Side-chain swaps in a minibinder against a DUF2383 domain-containing protein

The binder covers one helix of a DUF2383 domain-containing protein and the loops at either end. Small alanines and larger hydrophobic side chains line this surface, with lysines and an arginine alongside. All structures and binding outcomes described here come from computation, and none has been measured.

Target sequence: MNTINPQKELASQLETLVSHVNDSIKGFEKAAEKSSKTPDVDSHQFLAMKSARENHAIALNSRLQCIGEDWKSDGSIKGAAHRALISVKDLFTDSNSSEAICEEALRGESKLLEYVDETLSKLDAIDPETRKAIADLKGDIVNNRAELKRACGK

Starting binder, with three helices and 63 residues: SEEERIAARGHEAMSLAYLKTGDYAAAARELIELMEYVPEEDKPLFADDTDEYVRLLRERAAQ

This is the structural model for those sequences.
């Protein structure tokens, strides 16, 4: 008889979500770097989004530790591969317009929102503190998407 | 694994560092190493772009 351990499932899903959150932090750092090289883009918005996301990562990692898991500070291998290719692409393209930077950030936030909703759909029961941490993250993503949509002129 | 994620992050960081210093051959080597860590089922997502950018980096290094 196979028994699914709810705490192991929560830990697995939460670790995966945190790796995607860590990827988004690196994404905002990249966007801020590109913005500092683009005359019409304010990099402070991306640094603010990065800082807020770091606080959400801390909250989620605190939940991991409460259930006996190690602090997770790294992103995914797939995220590292994506970022490396983007860095090379930037060398060979001149398309770092404010719209391009904004659209990439919006795409990243939209993808993370999908991961958050998937995580919530896979968990039958979540303790109130972990549910609040995930809900707070979702609120930040939704707010960022709205802000980025205005910035993209869309 | 954690060790593989750390190694991939290291290759990502080194690739960026070589790009910034203009050592495009070394950047290409780091990109190749990074892609070896991508799980087999995900490698097709990156293969064409990796081949193209490695070629472009090597061409630029020869300039």
């Amino acid at each position: 008889m196979n028994t699914i351990n709810p705490q192991k499932e929560l830990a697995s899903q939460l670790e995966t979500l945190v790796s995607h959150v860590n990827d988004s932090i690196k994404g905002f750092e990249k966007a801020a770097e590109k913005s500092s090289k683009t005359p019409d883009v304010d990099s402070h918005q991306f640094l603010a989004m990065k800082s807020a996301r770091e606080n959400h990562a801390i909250a989620l990692n605190s939940r991991l530790q409460c259930i006996g898991e190690d602090w997770k500070s790294d992103g995914s291998i797939k995220g590292a591969a994506h970022r490396a290719l983007i860095s090379v692409k930037d060398l060979f393209t001149d398309s770092n317009s404010s719209e391009a930077i904004c659209e990439e950030a919006l795409r990243g936030e939209s993808k993370l929102l999908e991961y958050v909703d998937e995580t919530l759909s896979k968990l039958d029961a979540i303790d109130p503190e972990t549910r609040k941490a995930i809900a707070d993250l979702k609120g930040d993503i939704v707010n960022n998407r709205a802000e980025l949509k205005r910035a993209c002129g869309k | 694994s954690e060790e593989e994620r750390i190694a991939a992050r290291g290759h990502e960081a080194m690739s960026l560092a070589y790009l910034k210093t203009g050592d495009y051959a070394a950047a290409a080597r780091e990109l190749i190493e990074l892609m070896e860590y991508v799980p087999e089922e995900d490698k097709p997502l990156f293969a064409d772009d990796t081949d193209e950018y490695v070629r472009l980096l090597r061409e630029r290094a020869a300039q």

Swaps are always in the binder. Residues numbered above 63 belong to the target, and lower numbers belong to the binder unless marked otherwise. Each design is built on and compared with the running best, initially the starting binder.

Problem: L19 rests on target S87 and V88, L56 meets F92, and E4 and L16 only graze the target. What does E4->N/L16->A/L19->M/L56->A do?

Solution: Predicted binding is essentially unchanged, and the swaps are not kept. M19 adds L91, A16 leaves the interface, and A56 still reaches F92. Small gains and losses may cancel.

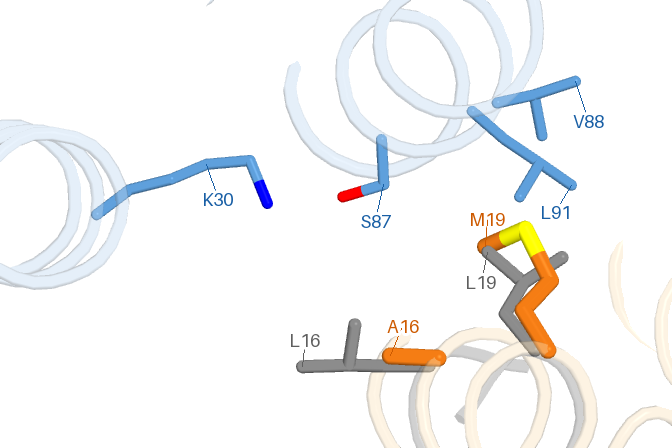
L19->M/L16->A near target K30, S87, V88 and L91, with old side chains gray, new ones orange and target residues blue. The close-ups each come from a single predicted structure, whose polar contacts are dashed; the text follows the consensus of the predictions, so the two can differ.

Problem: In helix 3, D42 touches target K78, while Y53, L57 and R60 together cover V88, K89, L91 and F92. How does D42->S/Y53->K/L57->W/R60->Y fare?

Solution: Predicted affinity is far lower, and the design is dropped. No reliable bound arrangement emerges. A lysine near K89 could be repelled, but no single swap can be blamed.

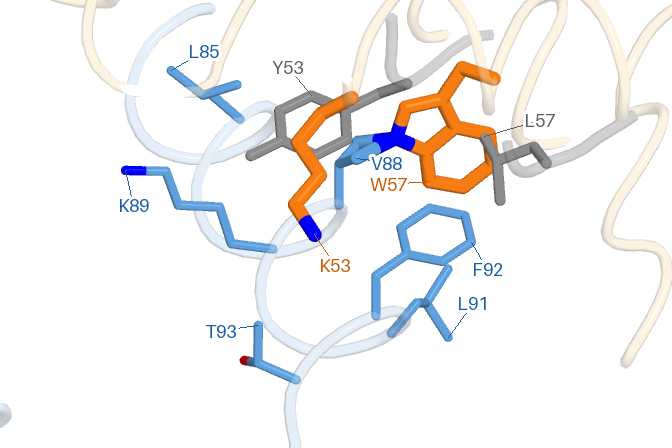
Y53->K/L57->W with target V88, K89, L91 and F92.

Problem: R5 forms a salt bridge with target D74, and E12 another with R83. Y24 touches L91, and V38 skims I77 and A81. What follows from R5->I/E12->D/Y24->H/V38->P?

Solution: This is expected to be a much weaker binder and is discarded. Its placement is too uncertain to assign contacts. The shorter aspartate may fall short of R83, or proline may distort the binder's loop.

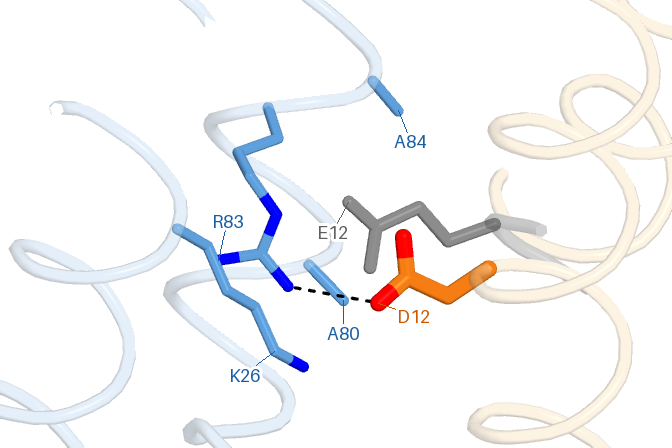
E12->D with target K26, A80, R83 and A84.

Problem: L31, L34 and M35 in helix 2 cover target A80, A81 and L85, and R5 pairs with D74. What about R5->E/L31->W/L34->K/M35->F?

Solution: The combination is predicted to be severely damaging, so the starting binder stays. No dependable complex is modelled. Burying lysine against alanines is probably costly, and the added rings or a glutamate near D74 may contribute.

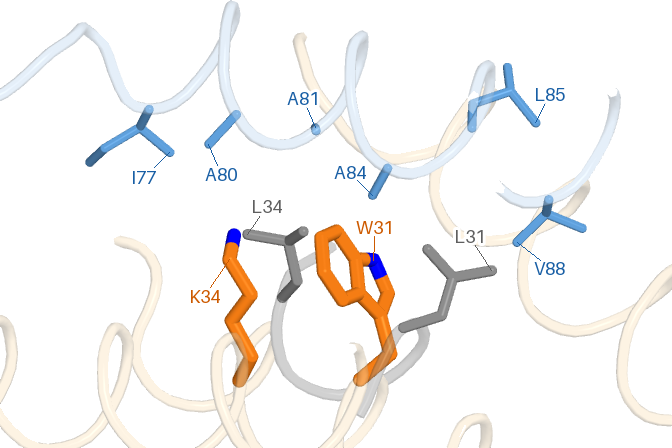
L31->W/L34->K with target A80, A81, A84 and L85.

Problem: A8 and Y37 lie against target I77, L19 against S87 and V88, and D49 against L85. How does A8->I/L19->H/Y37->F/D49->F compare?

Solution: Predicted binding is reduced, and nothing is kept. The binder shifts, placing I8 on A80 and A81, H19 on L91 and F92, and F49 on K89, while E12 loses its salt bridge to R83. Extra bulk at position 8 may push the helices out of register.

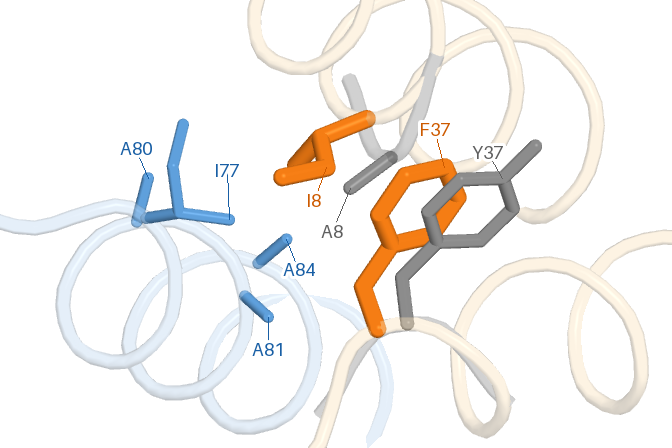
A8->I/Y37->F with target I77, A80, A81 and A84, the old binder overlaid on the new pose.

Problem: R5 touches target I77 and pairs with D74, but sits near the positive K72. R9 contacts only D74. What does R5->L/R9->F do?

Solution: The pair is expected to enhance affinity, and this design becomes the running best. L5 keeps I77, while F9 spreads across D74, G75, S76 and A80. The ring's wider coverage and relief of repulsion from K72 plausibly outweigh the lost salt bridge.

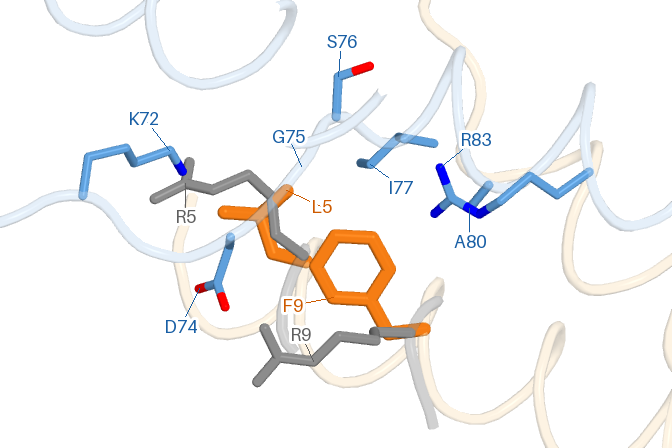
R5->L/R9->F with target K72, D74, G75, S76, I77 and A80.

Problem: L5 contacts target I77, L34 covers A80 and A81, and E4 and L16 brush I77 and S87, respectively. How does E4->Q/L5->I/L16->Y/L34->F fare?

Solution: Predicted affinity is lower, and the design is set aside. Y16 settles on S87 and F34 adds I77, but I5 loosens from I77, F9 loses G75, and E12 parts from R83. The larger side chains may displace useful neighbouring contacts.

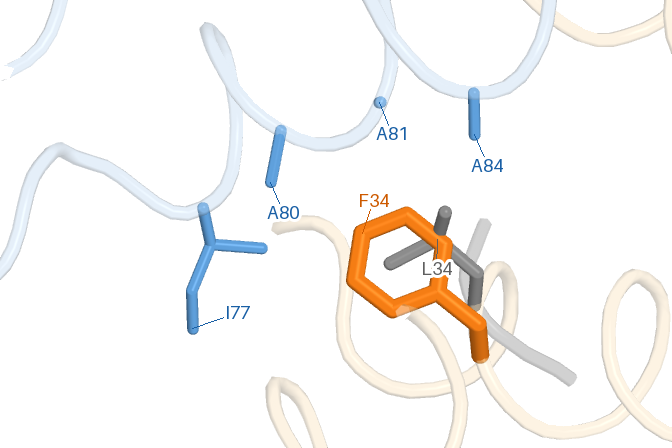
L34->F with target I77, A80, A81 and A84.

Problem: F9 covers the target loop at D74 to S76, L5 contacts I77, E4 grazes it, and D48 has no lasting partner. What comes of E4->R/L5->R/F9->R/D48->E?

Solution: This is expected to be a weaker binder, so it is dropped. R5 regains both the D74 salt bridge and its closeness to K72, and R9 hardly reaches D74. Contacts at positions 4 and 48 are unaltered, suggesting that the cost lies in giving up L5 and F9.

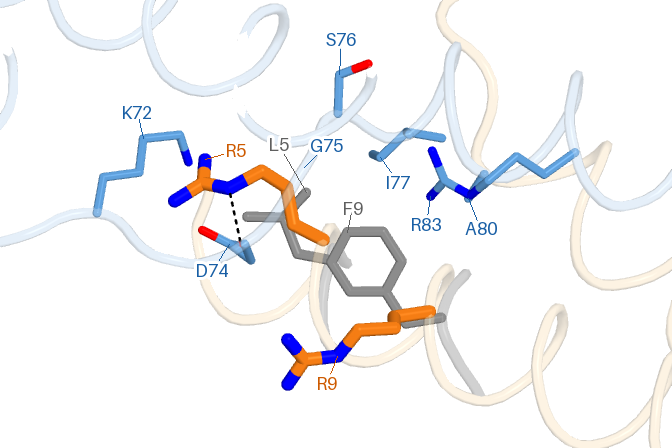
L5->R/F9->R with target K72, D74, G75, S76 and I77.

Problem: L31 sits on target L85, and E4 is at the fringe of I77. What is the effect of E4->D/L31->M?

Solution: The swaps are predicted to be tolerated, without a gain, and are not carried forward. M31 reaches V88 as well as L85. One flexible hydrophobic side chain seems to serve about as well as the other.

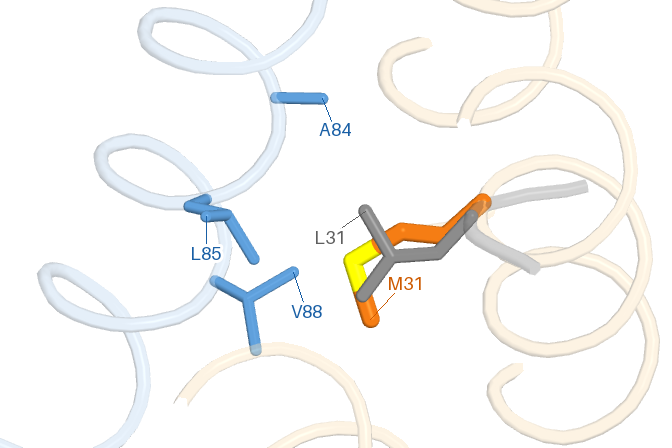
L31->M with target A84, L85 and V88.

Problem: S15 makes no persistent target contact, and L45 only brushes K78. How does S15->N/L45->E compare?

Solution: Predicted binding is improved, and both swaps join the running best. E45 forms a salt bridge with K78, while N15 lightly touches A84 and V88. Charge pairing is a likely reason, although neither swap is tested alone.

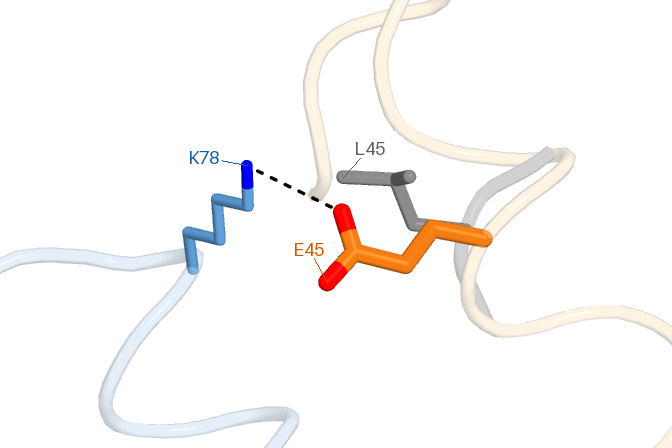
L45->E with target K78.

Problem: E12 lies on target A80 and pairs with R83, while V38 skims I77 and A81. What does E12->Q/V38->A do?

Solution: It is expected to reduce affinity sharply and is rejected. Q12 keeps A80 but loses R83, and A38 only grazes I77. Glutamine has glutamate's size without its charge, which points to the salt bridge, though trimming V38 may also matter.

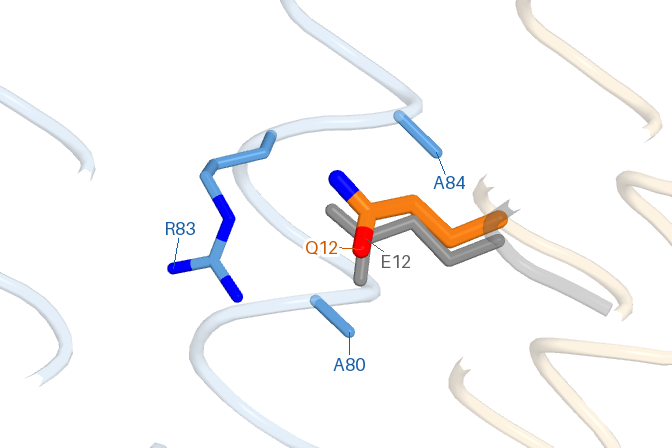
E12->Q with target A80, R83 and A84.

Problem: L5 rests on target I77, and L57 on V88 and F92. What follows from L5->Q/L57->W?

Solution: Predicted affinity is lower, leaving the running best in place. Q5 keeps I77 and hydrogen-bonds to K72, while W57 retains only F92. Tryptophan may be too bulky here, or glutamine a poorer partner for the nonpolar I77.

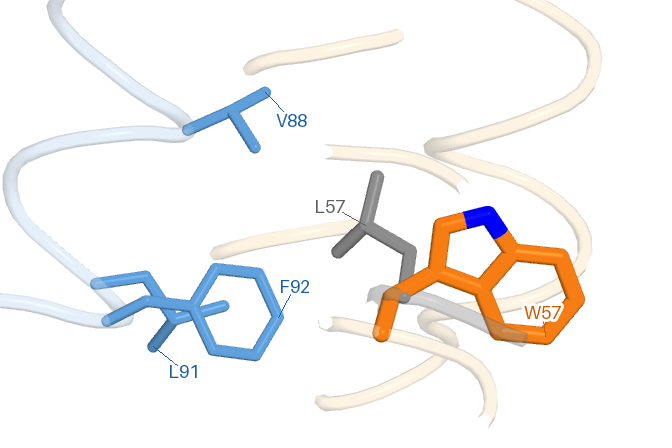
L57->W with target V88, L91 and F92.

Problem: L34 covers target A80 and A81, and E45 pairs with K78. How does L34->N/E45->M fare?

Solution: Predicted binding is greatly reduced, and both swaps are discarded. N34 hydrogen-bonds to the backbone of A80, and M45 touches K78 without a salt bridge. The new bond probably cannot repay the loss of both hydrophobic cover and a charge pair.

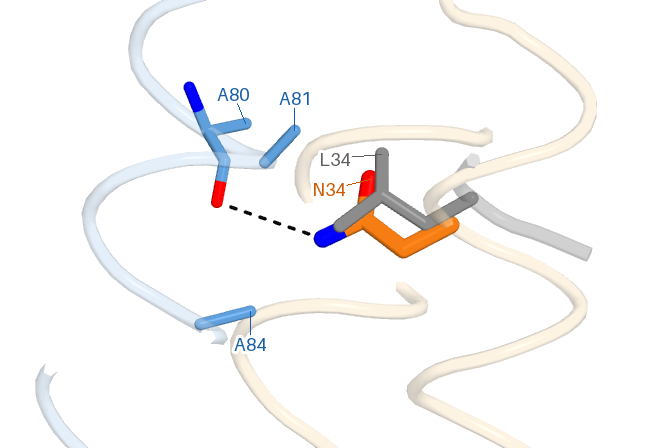
L34->N with target A80, A81 and A84.

Problem: L57 contacts target V88 and F92, E4 grazes I77, and R29 and A47 lack steady partners. What about E4->R/R29->E/A47->S/L57->T?

Solution: The set is predicted to be advantageous, and all four swaps enter the running best. T57 only skims V88, L91 and F92, and the other three gain no contacts. Elsewhere L19 gains L91, L31 gains V88 and D49 gains K89, while M35 and F46 lose L85 and Y53 loses V88. These exchanges do not clearly explain the gain.

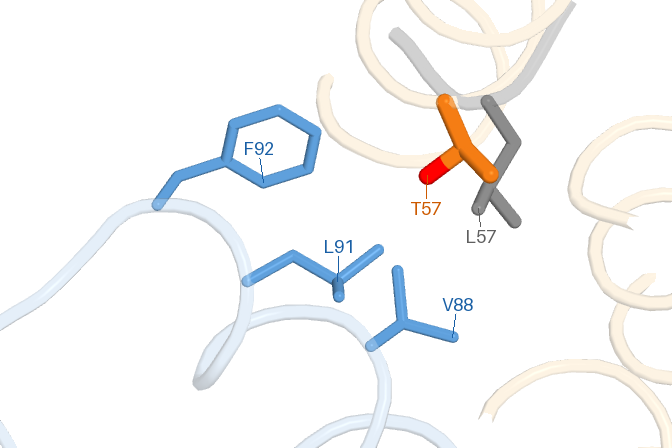
L57->T with target V88, L91 and F92.

Problem: E12 pairs with target R83, L56 meets F92, and R4 and L16 lightly touch I77 and S87, respectively. What does R4->Y/E12->R/L16->M/L56->I do?

Solution: This is expected to be a far weaker binder and is not kept. Y4 lies against I77, I56 keeps F92, and M16 has no steady contact. R12 hydrogen-bonds to S87 but puts a positive charge beside R83, and turning attraction into repulsion is the likeliest cost.

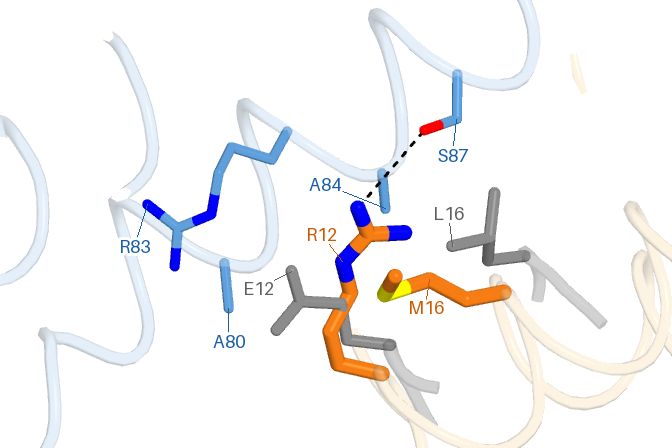
E12->R/L16->M with target A80, R83, A84 and S87.

Problem: Y24 touches target L91, while D49 touches L85 and forms a salt bridge with K89. How does Y24->H/D49->S compare?

Solution: Predicted affinity is about the same, so the running best stands. H24 keeps L91, and S49 keeps L85 but loses K89. That salt bridge apparently adds little, perhaps because water competes for both charges.

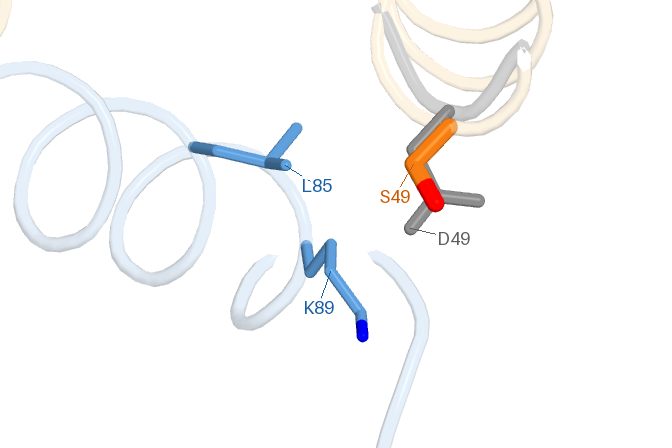
D49->S with target L85 and K89.

Problem: L5 contacts target I77, and F9 covers the preceding loop and A80. N15 now hydrogen-bonds to the backbone of A84, and T57 skims V88, L91 and F92. What comes of L5->R/F9->E/N15->S/T57->L?

Solution: Predicted binding is reduced, and the design is dropped. R5 pairs with D74, L57 rests on V88 and F92, and S15 loses the backbone bond. E9 forms salt bridges with target K26 and R83 and bonds to the G75 backbone, but lies near target D23. These polar contacts may not make up for the ring, especially with like charges nearby.

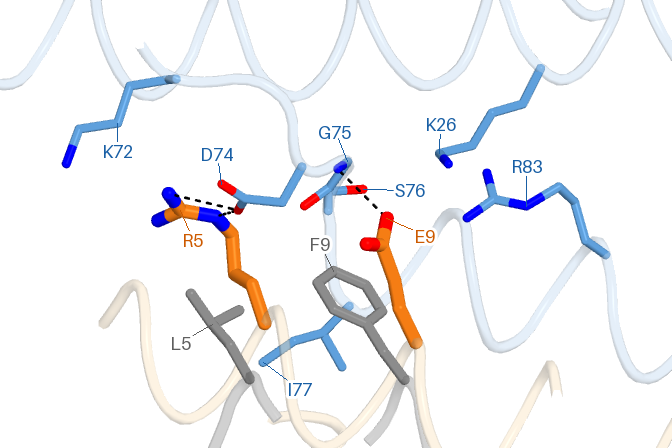
L5->R/F9->E with target K26, K72, D74, G75 and R83.

Problem: F9 spans target D74, G75, S76 and A80, and Y37 leans on I77. What is the effect of F9->W/Y37->R?

Solution: The pair is predicted to be highly damaging and is discarded. W9 holds only D74, and R37 scarcely reaches I77. Tryptophan may not fit where phenylalanine does, though uncovering I77 could matter as much.

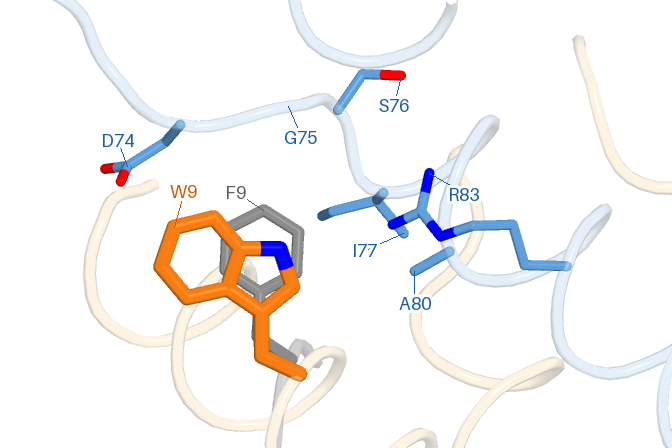
F9->W with target D74, G75, S76 and A80.

The best design overall carries E4->R/R5->L/R9->F/S15->N/R29->E/L45->E/A47->S/L57->T. Its predicted affinity is far higher than that of the starting binder, and its interface is modelled with confidence.

Final sequence: SEERLIAAFGHEAMNLAYLKTGDYAAAAEELIELMEYVPEEDKPEFSDDTDEYVRLTRERAAQ

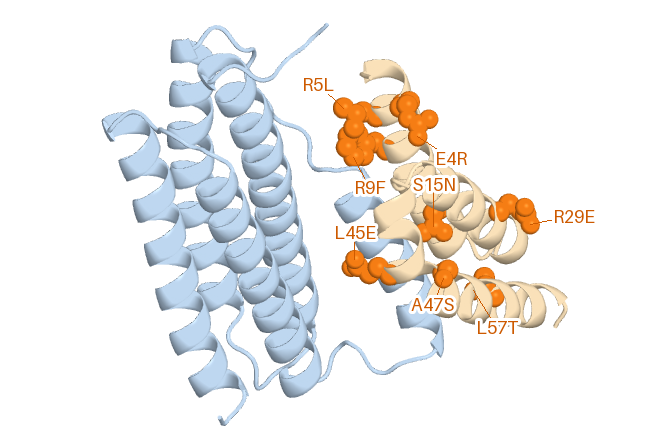
The final complex, with the target pale blue, the binder pale orange and side chains that differ from the start as orange spheres.

The predictions favor a hydrophobic face along the target helix, edged with acidic residues, although every design changes several positions and individual roles remain inferences. At one end, they favor leucine at position 5 against target I77, supported by A8 and Y37, and phenylalanine at 9 over the adjoining loop. In the middle, they favor leucine at 34 over target A80 and A81, glutamate at 12 facing R83, and glutamate at 45 facing K78, accompanied by asparagine at 15. Farther along, L19, Y24, L31, Y53, L56 and R60 cover the target from A84 to F92. Positions 19 and 31 appear to accept methionine, 24 histidine, 49 serine and 56 alanine.

The predictions disfavor designs that shorten, neutralize or reverse the charged side chain at 12, put polar or bulkier residues at 34, replace F9 with a charged residue, or place tryptophan at 9 or 57. They also weigh against contacts gained at the expense of the salt bridge between binder E12 and target R83.